The binder covers a patch of loops, strand residues and a little helix on a GCN5-like N-acetyltransferase from Shewanella. On this surface, charged arginine and glutamate side chains lie among leucine, proline and tyrosine. The binder is a nanobody, whose three recognition loops are called CDR1, CDR2 and CDR3.

Target sequence: MQLVTPTTEHLKQMMTWFNTQHEVFQWAGPHFRYPYDVATFTEDLALQRLASFALVSDKYELLGFGQYYPRLEKCHLGRIVVNPSWRGKGISKTLVELLNACGLKQLCLQQSSLFVLKDNQAAINSYLKLGFVESTYPESIPIDHCLYMIRAAK

Starting binder: DVQLVESGGGLVQAGGSLRLSCAASGFRISLSPMYWGRQAPGKGREWVSGIVVYLGQTAYASSVKGRFTISRDNAKNTLYLQMNNLKPEDTALYYCARGKDNPPGPITEGSLHWGQGTQVTVSS

In silico complex, binder last:
Amino acid sequence: MQLVTPTTEHLKQMMTWFNTQHEVFQWAGPHFRYPYDVATFTEDLALQRLASFALVSDKYELLGFGQYYPRLEKCHLGRIVVNPSWRGKGISKTLVELLNACGLKQLCLQQSSLFVLKDNQAAINSYLKLGFVESTYPESIPIDHCLYMIRAAK
Amino acid sequence: DVQLVESGGGLVQAGGSLRLSCAASGFRISLSPMYWGRQAPGKGREWVSGIVVYLGQTAYASSVKGRFTISRDNAKNTLYLQMNNLKPEDTALYYCARGKDNPPGPITEGSLHWGQGTQVTVSS
């Protein structure tokens, strides 16, 4: 498995992974439009501003997607999603670890962070197993009903 | 606290060059999107150039593309704007700005922290 630059065909495939505005909100937050087309989906990913990666198999099958950017001097992970056809196979662990390693190196940072919805217990449990812990955000979290989690360097 | 201090403005003849500097303190410019804007007399502030965190990609307003170059020195925590082939219409108060966070949503005027500005005057 490896991270690659997302292609237009990857984005078109990802557009099939969400069926409701609520699912898009959970993944991408309040500023991501739904329903969408290729143009609005591409624009809302902000690919020119945010480090964005597709996770692919050795056969170049699309397994997942994620982004990182600096927030409070941490490598903040966002828009993490696993291809629904590949869920339950530990792919999210590999995706998060690869994004984290890439982002900490590129940004010269020592910690990673993320937001996760409070009602997404499966994701919270996965992040706990990956070494993230809940932390206090110094302001109101920009997305309602989220936890802020940090993974410190060991 | 966050501070942005522009310098390097002045009076220059058309066709001339200037390099603007923006000294930043209270944050690392390597971790923030950074911008230059300008405001000509009697006009609103317009975006001139930007440099993003990811890969250091740069962008320019069409009116300055090919003449202006944005850059930064992370060790000095300083943003630059090299302005070549200056024209009278480039006369303006030039500001640098910091994007507070690099959020997925659109960047708005209210999401920027602006400096005080430095005057550039281009005589014909």
């Amino acid at each position: 498995m490896q991270l690659v630059t997302p292609t237009t065909e990857h984005l078109k495939q990802m557009m099939t992974w969400f069926n409701t505005q609520h699912e898009v909100f959970q993944w991408a937050g309040p500023h991501f439009r739904y329903p969408y087309d290729v143009a609005t989906f591409t624009e809302d990913l902000a690919l020119q501003r945010l480090a964005s990666f597709a996770l692919v198999s050795d056969k170049y099958e699309l397994l997942g997607f994620g982004q990182y950017y600096p927030r409070l001097e941490k490598c903040h992970l966002g828009r993490i999603v696993v291809n629904p056809s590949w869920r339950g196979k530990g792919i999210s662990k590999t995706l998060v670890e690869l994004l984290n390693a890439c982002g900490l190196k590129q940004l010269c940072l020592q910690q990673s962070s993320l937001f996760v919805l409070k009602d997404n217990q499966a994701a919270i449990n996965s992040y706990l197993k990956l070494g993230f812990v809940e932390s206090t955000y110094p302001e109101s979290i920009p997305i309602d009903h989220c936890l802020y989690m940090i993974r410190a360097a060991k | 606290d966050v501070q942005l201090v522009e310098s390097g403005g002045g009076l220059v003849q058309a066709g001339g060059s200037l390099r603007l500097s923006c000294a930043a303190s209270g944050f690392r410019i390597s971790l923030s999107p950074m911008y230059w804007g300008r405001q000509a007399p009697g006009k609103g502030r317009e975006w001139v150039s930007g440099i993003v965190v990811y890969l250091g990609q740069t962008a320019y307003a069409s009116s300055v593309k090919g003449r202006f170059t944005i850059s930064r020195d992370n060790a000095k925590n300083t943003l630059y704007l090299q302005m070549n082939n200056l024209k009278p219409e480039d006369t303006a108060l030039y500001y640098c700005a910091r994007g507070k966070d690099n959020p997925p949503g659109p960047i708005t005027e209210g999401s920027l922290h602006w400096g005080q500005g430095t005057q550039v005057t281009v005589s014909s």

Residues are numbered sequentially along each chain, not by an antibody convention. At the start, CDR1 meets the target's Pro70, Glu73 and Leu109, CDR2 lies against its Leu50, Ala51, Pro70 and Gln106, and CDR3 runs past its His31, Arg49 and Tyr69. Each variant is compared with the parent, meaning the best design so far. All structures and changes in binding here are computed, not measured.

Problem. What does Leu31Val, in CDR1, do to the binder's affinity for the target?

Solution. It lowers the predicted affinity, so the parent stays. The binder's Leu31 rests against the target's Pro70, Glu73 and Leu109. Valine is a carbon shorter and may fail to span that patch, but the variant gives no reliable structure in which to check this.

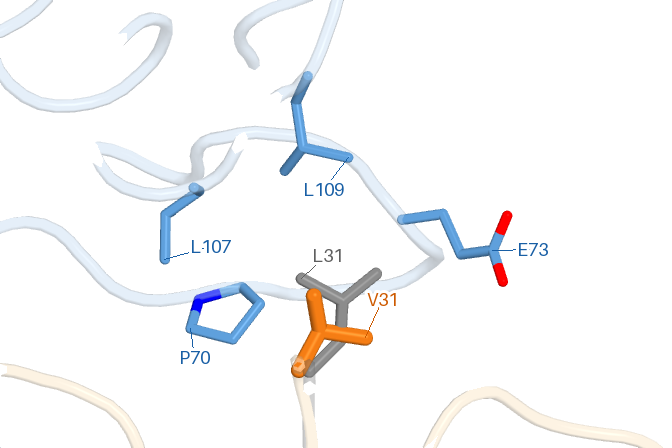
Leu31Val laid onto the parent's pose, with the old side chain gray, the new one orange and target residues Pro70, Glu73, Leu107 and Leu109 blue. Only one of the repeated predictions is pictured each time, with dashes for its possible hydrogen bonds; the text counts only contacts that most of the models share.

Problem. Does binding survive Asp101Arg, in CDR3, intact?

Solution. No, it is predicted to weaken, and aspartate stays. The binder's Asp101 only grazes the target's Arg71, Leu72 and Tyr137. A long, positive side chain could be repelled by that arginine, though this variant cannot be placed on the target with confidence.

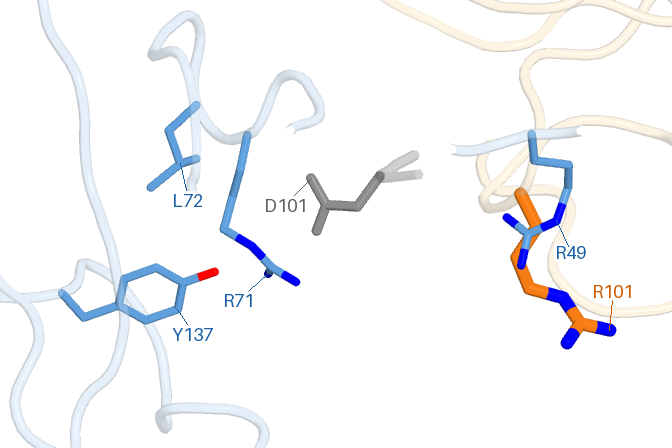
Asp101Arg laid onto the parent's pose, with target residues Arg49, Arg71, Leu72 and Tyr137.

Problem. If Pro103Gly were adopted in CDR3, would it be worth keeping?

Solution. Yes, predicted binding improves, and this variant becomes the parent. Both residues make a backbone hydrogen bond to the target's Arg49, which now also touches the binder's Tyr54. Removing proline's ring may let the loop settle into a more suitable shape.

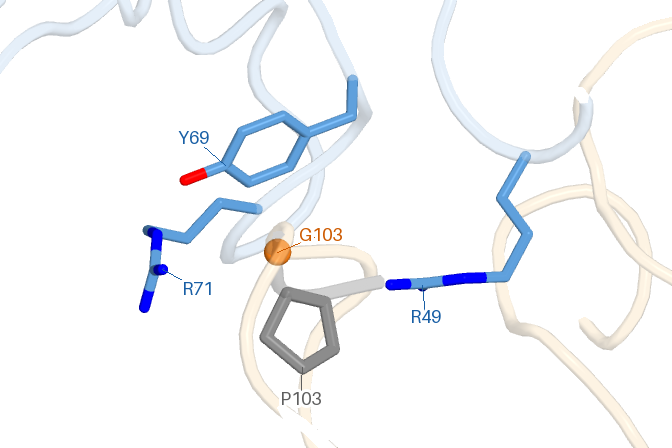
Pro103Gly with target residues Arg49, Tyr69 and Arg71.

Problem. Would you keep the CDR3 variant Ile107Trp or drop it?

Solution. Drop it; modelled binding suffers. Tryptophan presses against the target's Arg49, which isoleucine only brushes in the parent. However, binder Arg28 loses its salt bridge to target Glu73, and binder Leu31 and Pro104 leave target Pro70 and Tyr69, respectively. The large ring may gain its contact by displacing the rest of the binder.

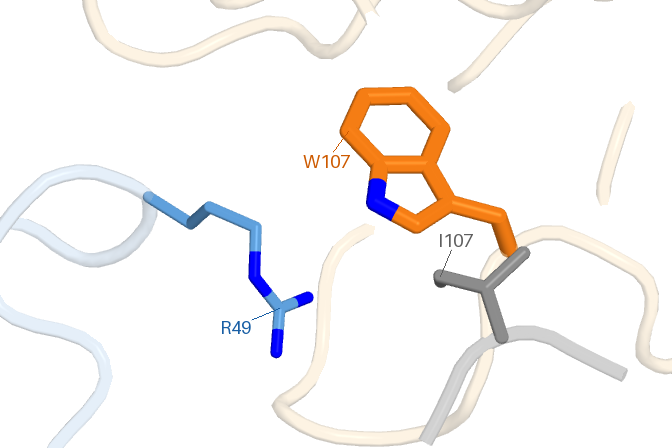
Ile107Trp beside the target's Arg49.

Problem. If the binder carried Gly99Leu in CDR3, would its binding get stronger?

Solution. Yes, it is predicted to get much stronger, and the edit is carried forward. Glycine makes no consistent contact, whereas leucine reaches the target's Arg49. The binder's Asn102 gains a backbone hydrogen bond to that arginine while leaving target Pro70, and binder Tyr54 trades target Arg49 and Leu50 for Phe53. Arginine has a hydrocarbon stem below its charged tip, which a medium-sized nonpolar side chain plausibly suits.

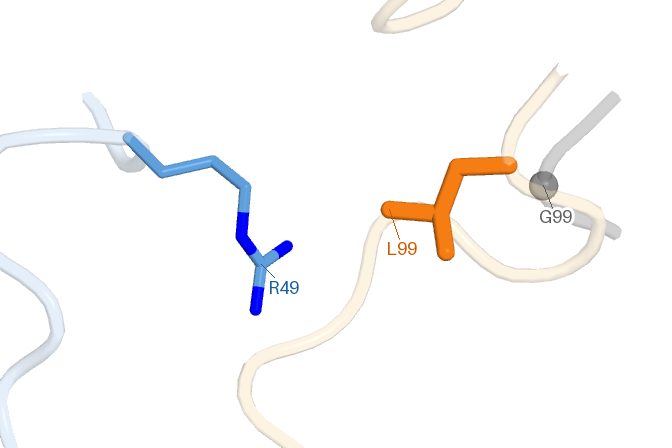
Gly99Leu beside the target's Arg49.

Problem. What does Asp101Gln, in CDR3, do to affinity?

Solution. It lowers the computed affinity and is set aside. In this parent, Asp101 forms a salt bridge with the target's Arg71. Glutamine instead hydrogen-bonds to target Arg71, Tyr137 and Glu139, while binder Leu99 and Asn102 lose their contacts with target Arg49. Taken with the arginine variant, this suggests that negative charge is worth more here than extra neutral hydrogen bonds.

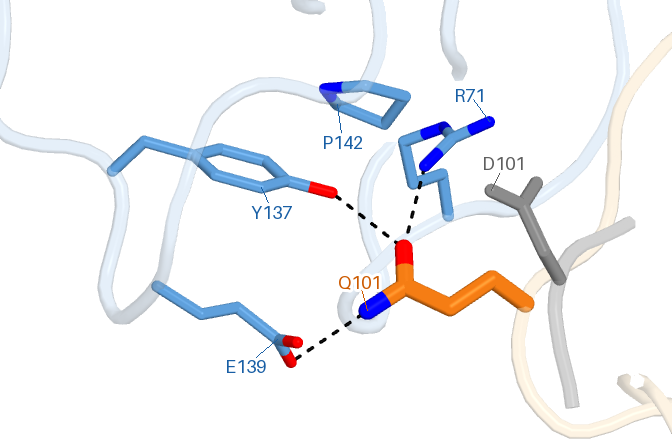
Asp101Gln with target residues Arg71, Tyr137, Glu139 and Pro142.

Problem. Does binding survive Tyr54Ile, in CDR2, intact?

Solution. No, it weakens in the prediction, so tyrosine stays. The binder's Tyr54 lies against target Ala51, Phe53 and Gln106. Isoleucine keeps the first and last but misses Phe53, and binder Val52 parts from target Arg49. The aromatic ring probably offers reach and breadth that isoleucine lacks.

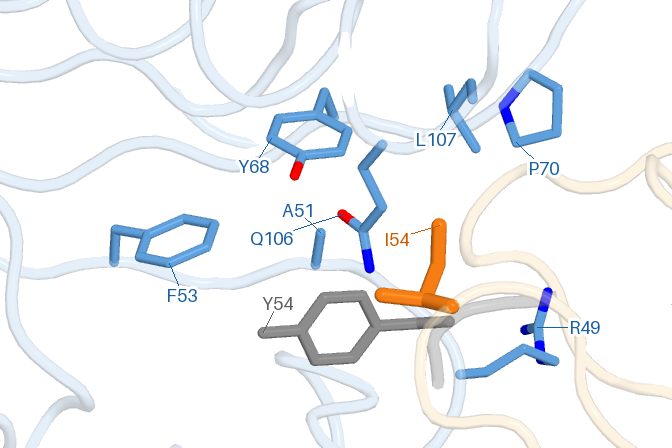
Tyr54Ile among target residues including Ala51, Phe53 and Gln106.

Problem. If Gly110Asp were adopted in CDR3, would it be worth keeping?

Solution. Not especially; predicted binding barely changes, and the parent stands. Neither residue holds a lasting contact with the target, so the added charge appears to have no partner there.

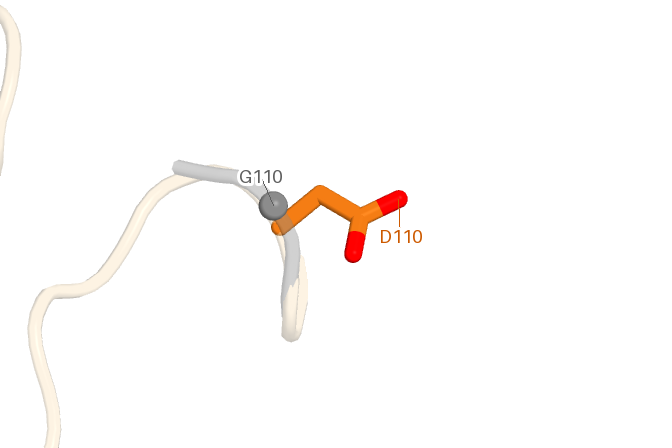
Gly110Asp, with no target residue near enough to draw.

Problem. Would you keep the CDR3 variant Gly103Ile or drop it?

Solution. Drop it; predicted binding suffers badly. Glycine's backbone hydrogen bond to the target's Arg49 disappears, as does the one from neighbouring binder Asn102, and isoleucine merely skims target Arg49 and Arg71. A side chain that branches right next to the backbone may keep the loop from taking the shape those bonds need.

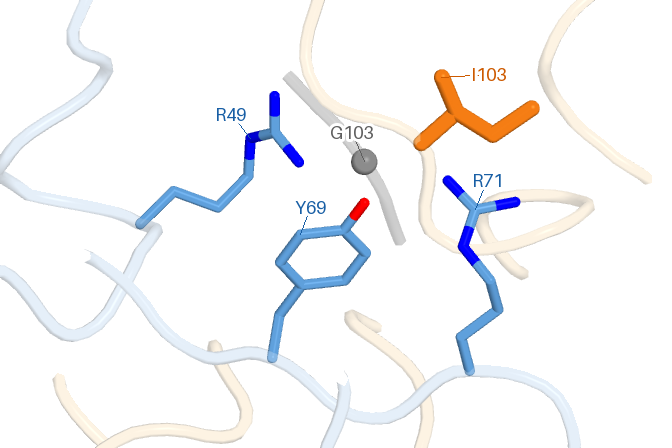
Gly103Ile with target residues Arg49, Tyr69 and Arg71.

Problem. If the binder carried Pro33Thr in CDR1, would its binding get stronger?

Solution. Yes, it is expected to, and this variant becomes the parent. Threonine makes less contact with the target's Arg49 than proline does. But binder Tyr54 moves from target Ala51 and Phe53 onto Arg49 and Pro70, and hydrogen-bonds to the arginine's backbone, while binder Val53 leaves target Pro70. The benefit may therefore be indirect, arising from the way CDR2 sits.

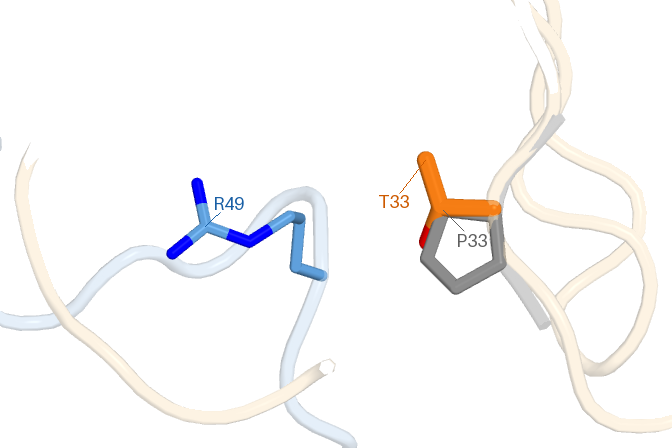
Pro33Thr beside the target's Arg49.

Problem. What does Gly105Ala, in CDR3, do to affinity?

Solution. Nothing meaningful; predicted affinity holds steady, and glycine stays. A backbone hydrogen bond to the target's Arg49 gives way to alanine's contact with target His31. The loss and the gain may roughly cancel.

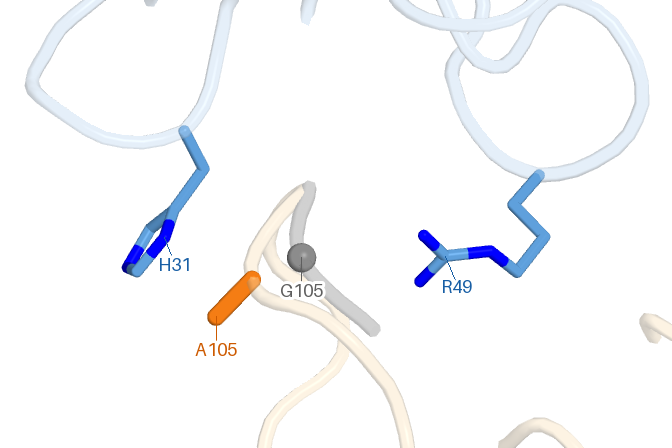
Gly105Ala with target residues His31 and Arg49.

Problem. Does binding survive Gly103Asp, in CDR3, intact?

Solution. Yes, modelled binding is about the same, and the parent is retained. Aspartate preserves the backbone hydrogen bond to target Arg49 and adds a salt bridge to target Arg71. Binder Tyr54 and Asp101 gain contacts with target Tyr69 and Arg71, respectively, while binder Leu31 and Pro104 lose theirs with target Leu109 and Arg79, perhaps offsetting the gains. The position thus accepts a side chain, suggesting that the trouble with proline and isoleucine lies in their shape or nonpolar character.

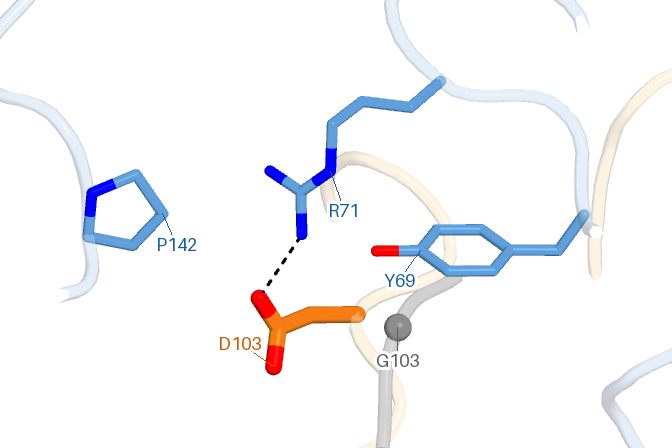
Gly103Asp with target residues Tyr69, Arg71 and Pro142.

Problem. If Arg28Lys were adopted in CDR1, would it be worth keeping?

Solution. Not especially; computed binding hardly moves, so arginine remains. Lysine maintains the salt bridge with the target's Glu73 and also lies against that residue. Either positive side chain seems able to do the job.

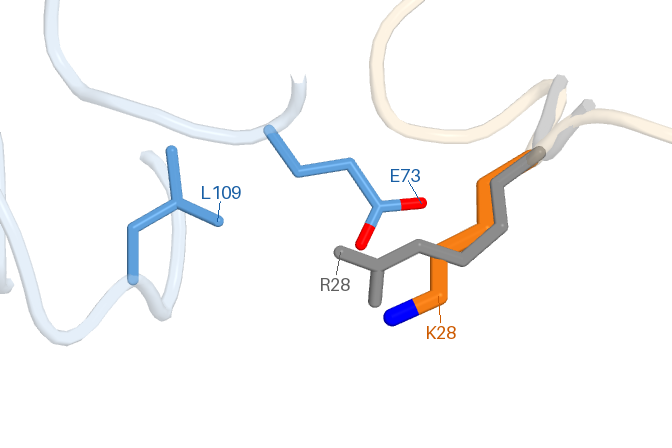
Arg28Lys with target residues Glu73 and Leu109.

Problem. Would you keep the CDR3 variant Leu99Trp or drop it?

Solution. Drop it; binding is predicted to decline. Leucine touches the target's Arg49 only lightly in this parent. Tryptophan makes fuller contact, and binder Gln57 reaches target Gln48. Yet binder Leu31, Tyr54 and Pro104 lose their packing against target Glu73, Arg49 and Leu50, respectively. As at binder position 107, too much bulk beside the arginine seems to unsettle the wider interface.

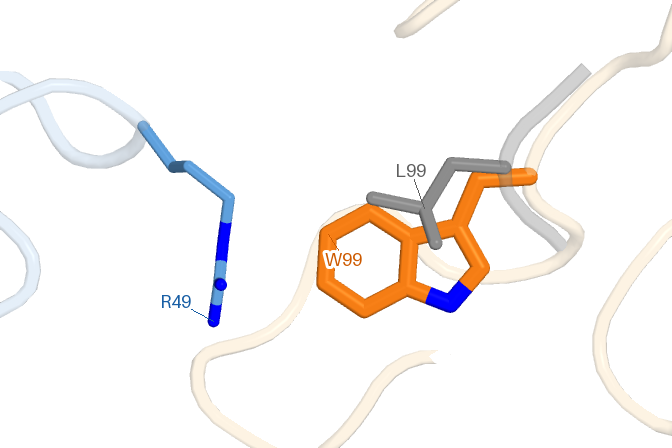
Leu99Trp beside the target's Arg49.

Problem. If the binder carried Leu31Glu in CDR1, would its binding get stronger?

Solution. No, it is predicted to weaken sharply, and leucine stays. In place of leucine's fit against target Pro70, Glu73 and Leu109, glutamate brings a negative charge close to Glu73. Binder Arg28 loses its salt bridge there, and binder Leu55 leaves target Arg49 and Ala51. New contacts, from binder Val53 and Asn102 to target Pro70 and from binder Tyr54 to target Ala51, do not compensate. Repulsion probably compounds the loss of nonpolar contact.

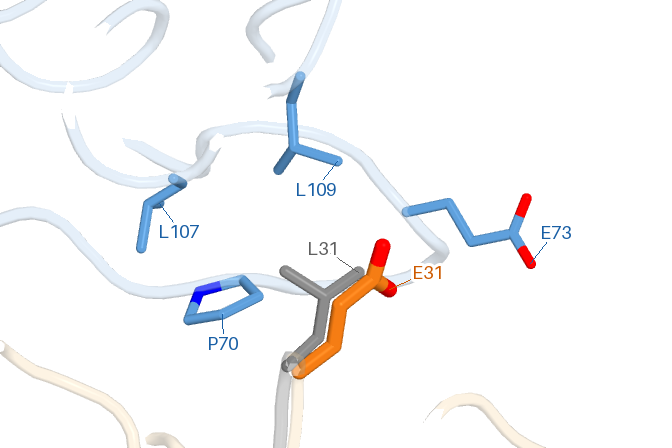
Leu31Glu with target residues Pro70, Glu73, Leu107 and Leu109.

Problem. What does Glu109Asp, in the binder's CDR3, do to affinity?

Solution. Nothing meaningful; the expected affinity stays level, and the edit is not carried forward. Neither acid engages the target steadily, so shortening the side chain presumably disturbs little.

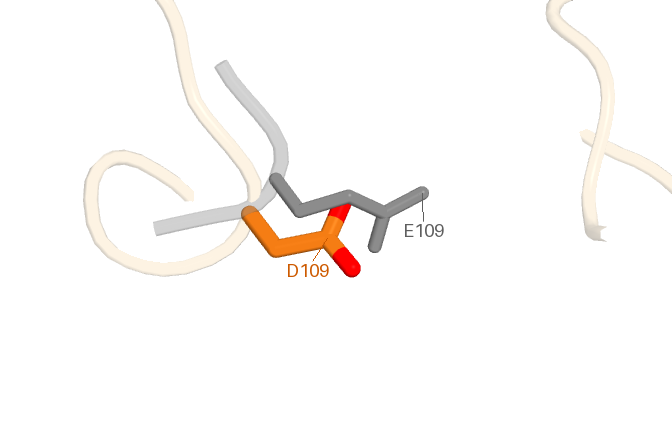
Glu109Asp, with no target residue close enough to show.

The best design overall is Pro33Thr/Gly99Leu/Pro103Gly. It is predicted to bind far better than the starting binder, and its interface is modelled with confidence.

Final binder: DVQLVESGGGLVQAGGSLRLSCAASGFRISLSTMYWGRQAPGKGREWVSGIVVYLGQTAYASSVKGRFTISRDNAKNTLYLQMNNLKPEDTALYYCARLKDNGPGPITEGSLHWGQGTQVTVSS

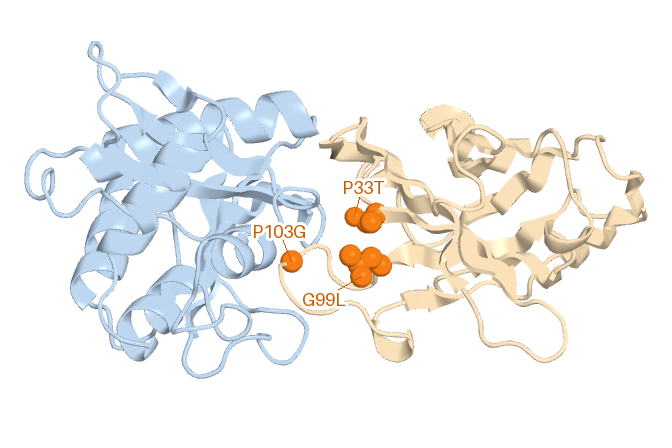
The whole final complex, with the target pale blue, the binder pale orange and the side chains of Pro33Thr/Gly99Leu/Pro103Gly as orange spheres.

The predictions favor a binder that surrounds the target's Arg49 without crowding it. The binder's Val52, Tyr54, Leu55 and Ile107 lie against this arginine, Tyr54 bonds to its backbone, and Gly103 and Gly105 add backbone hydrogen bonds. Binder position 99 does best with leucine, and position 103 with glycine or aspartate. Threonine is preferred to proline at binder position 33, and tyrosine to isoleucine at 54. Alongside, binder Asn102 and Pro104 cover target Tyr69, and binder Pro106 meets target His31.

Around this centre, the predictions favor complementary charge: aspartate at binder position 101 for target Arg71, and arginine or lysine at binder position 28 for target Glu73. Binder position 31 calls for leucine's nonpolar reach toward target Pro70 and Leu109. The binder choices to avoid are tryptophan at 99 or 107, proline and especially isoleucine at 103, valine and especially glutamate at 31, and arginine or glutamine at 101. A fuller contact at the edited residue is no guarantee of better predicted binding if contacts elsewhere are lost.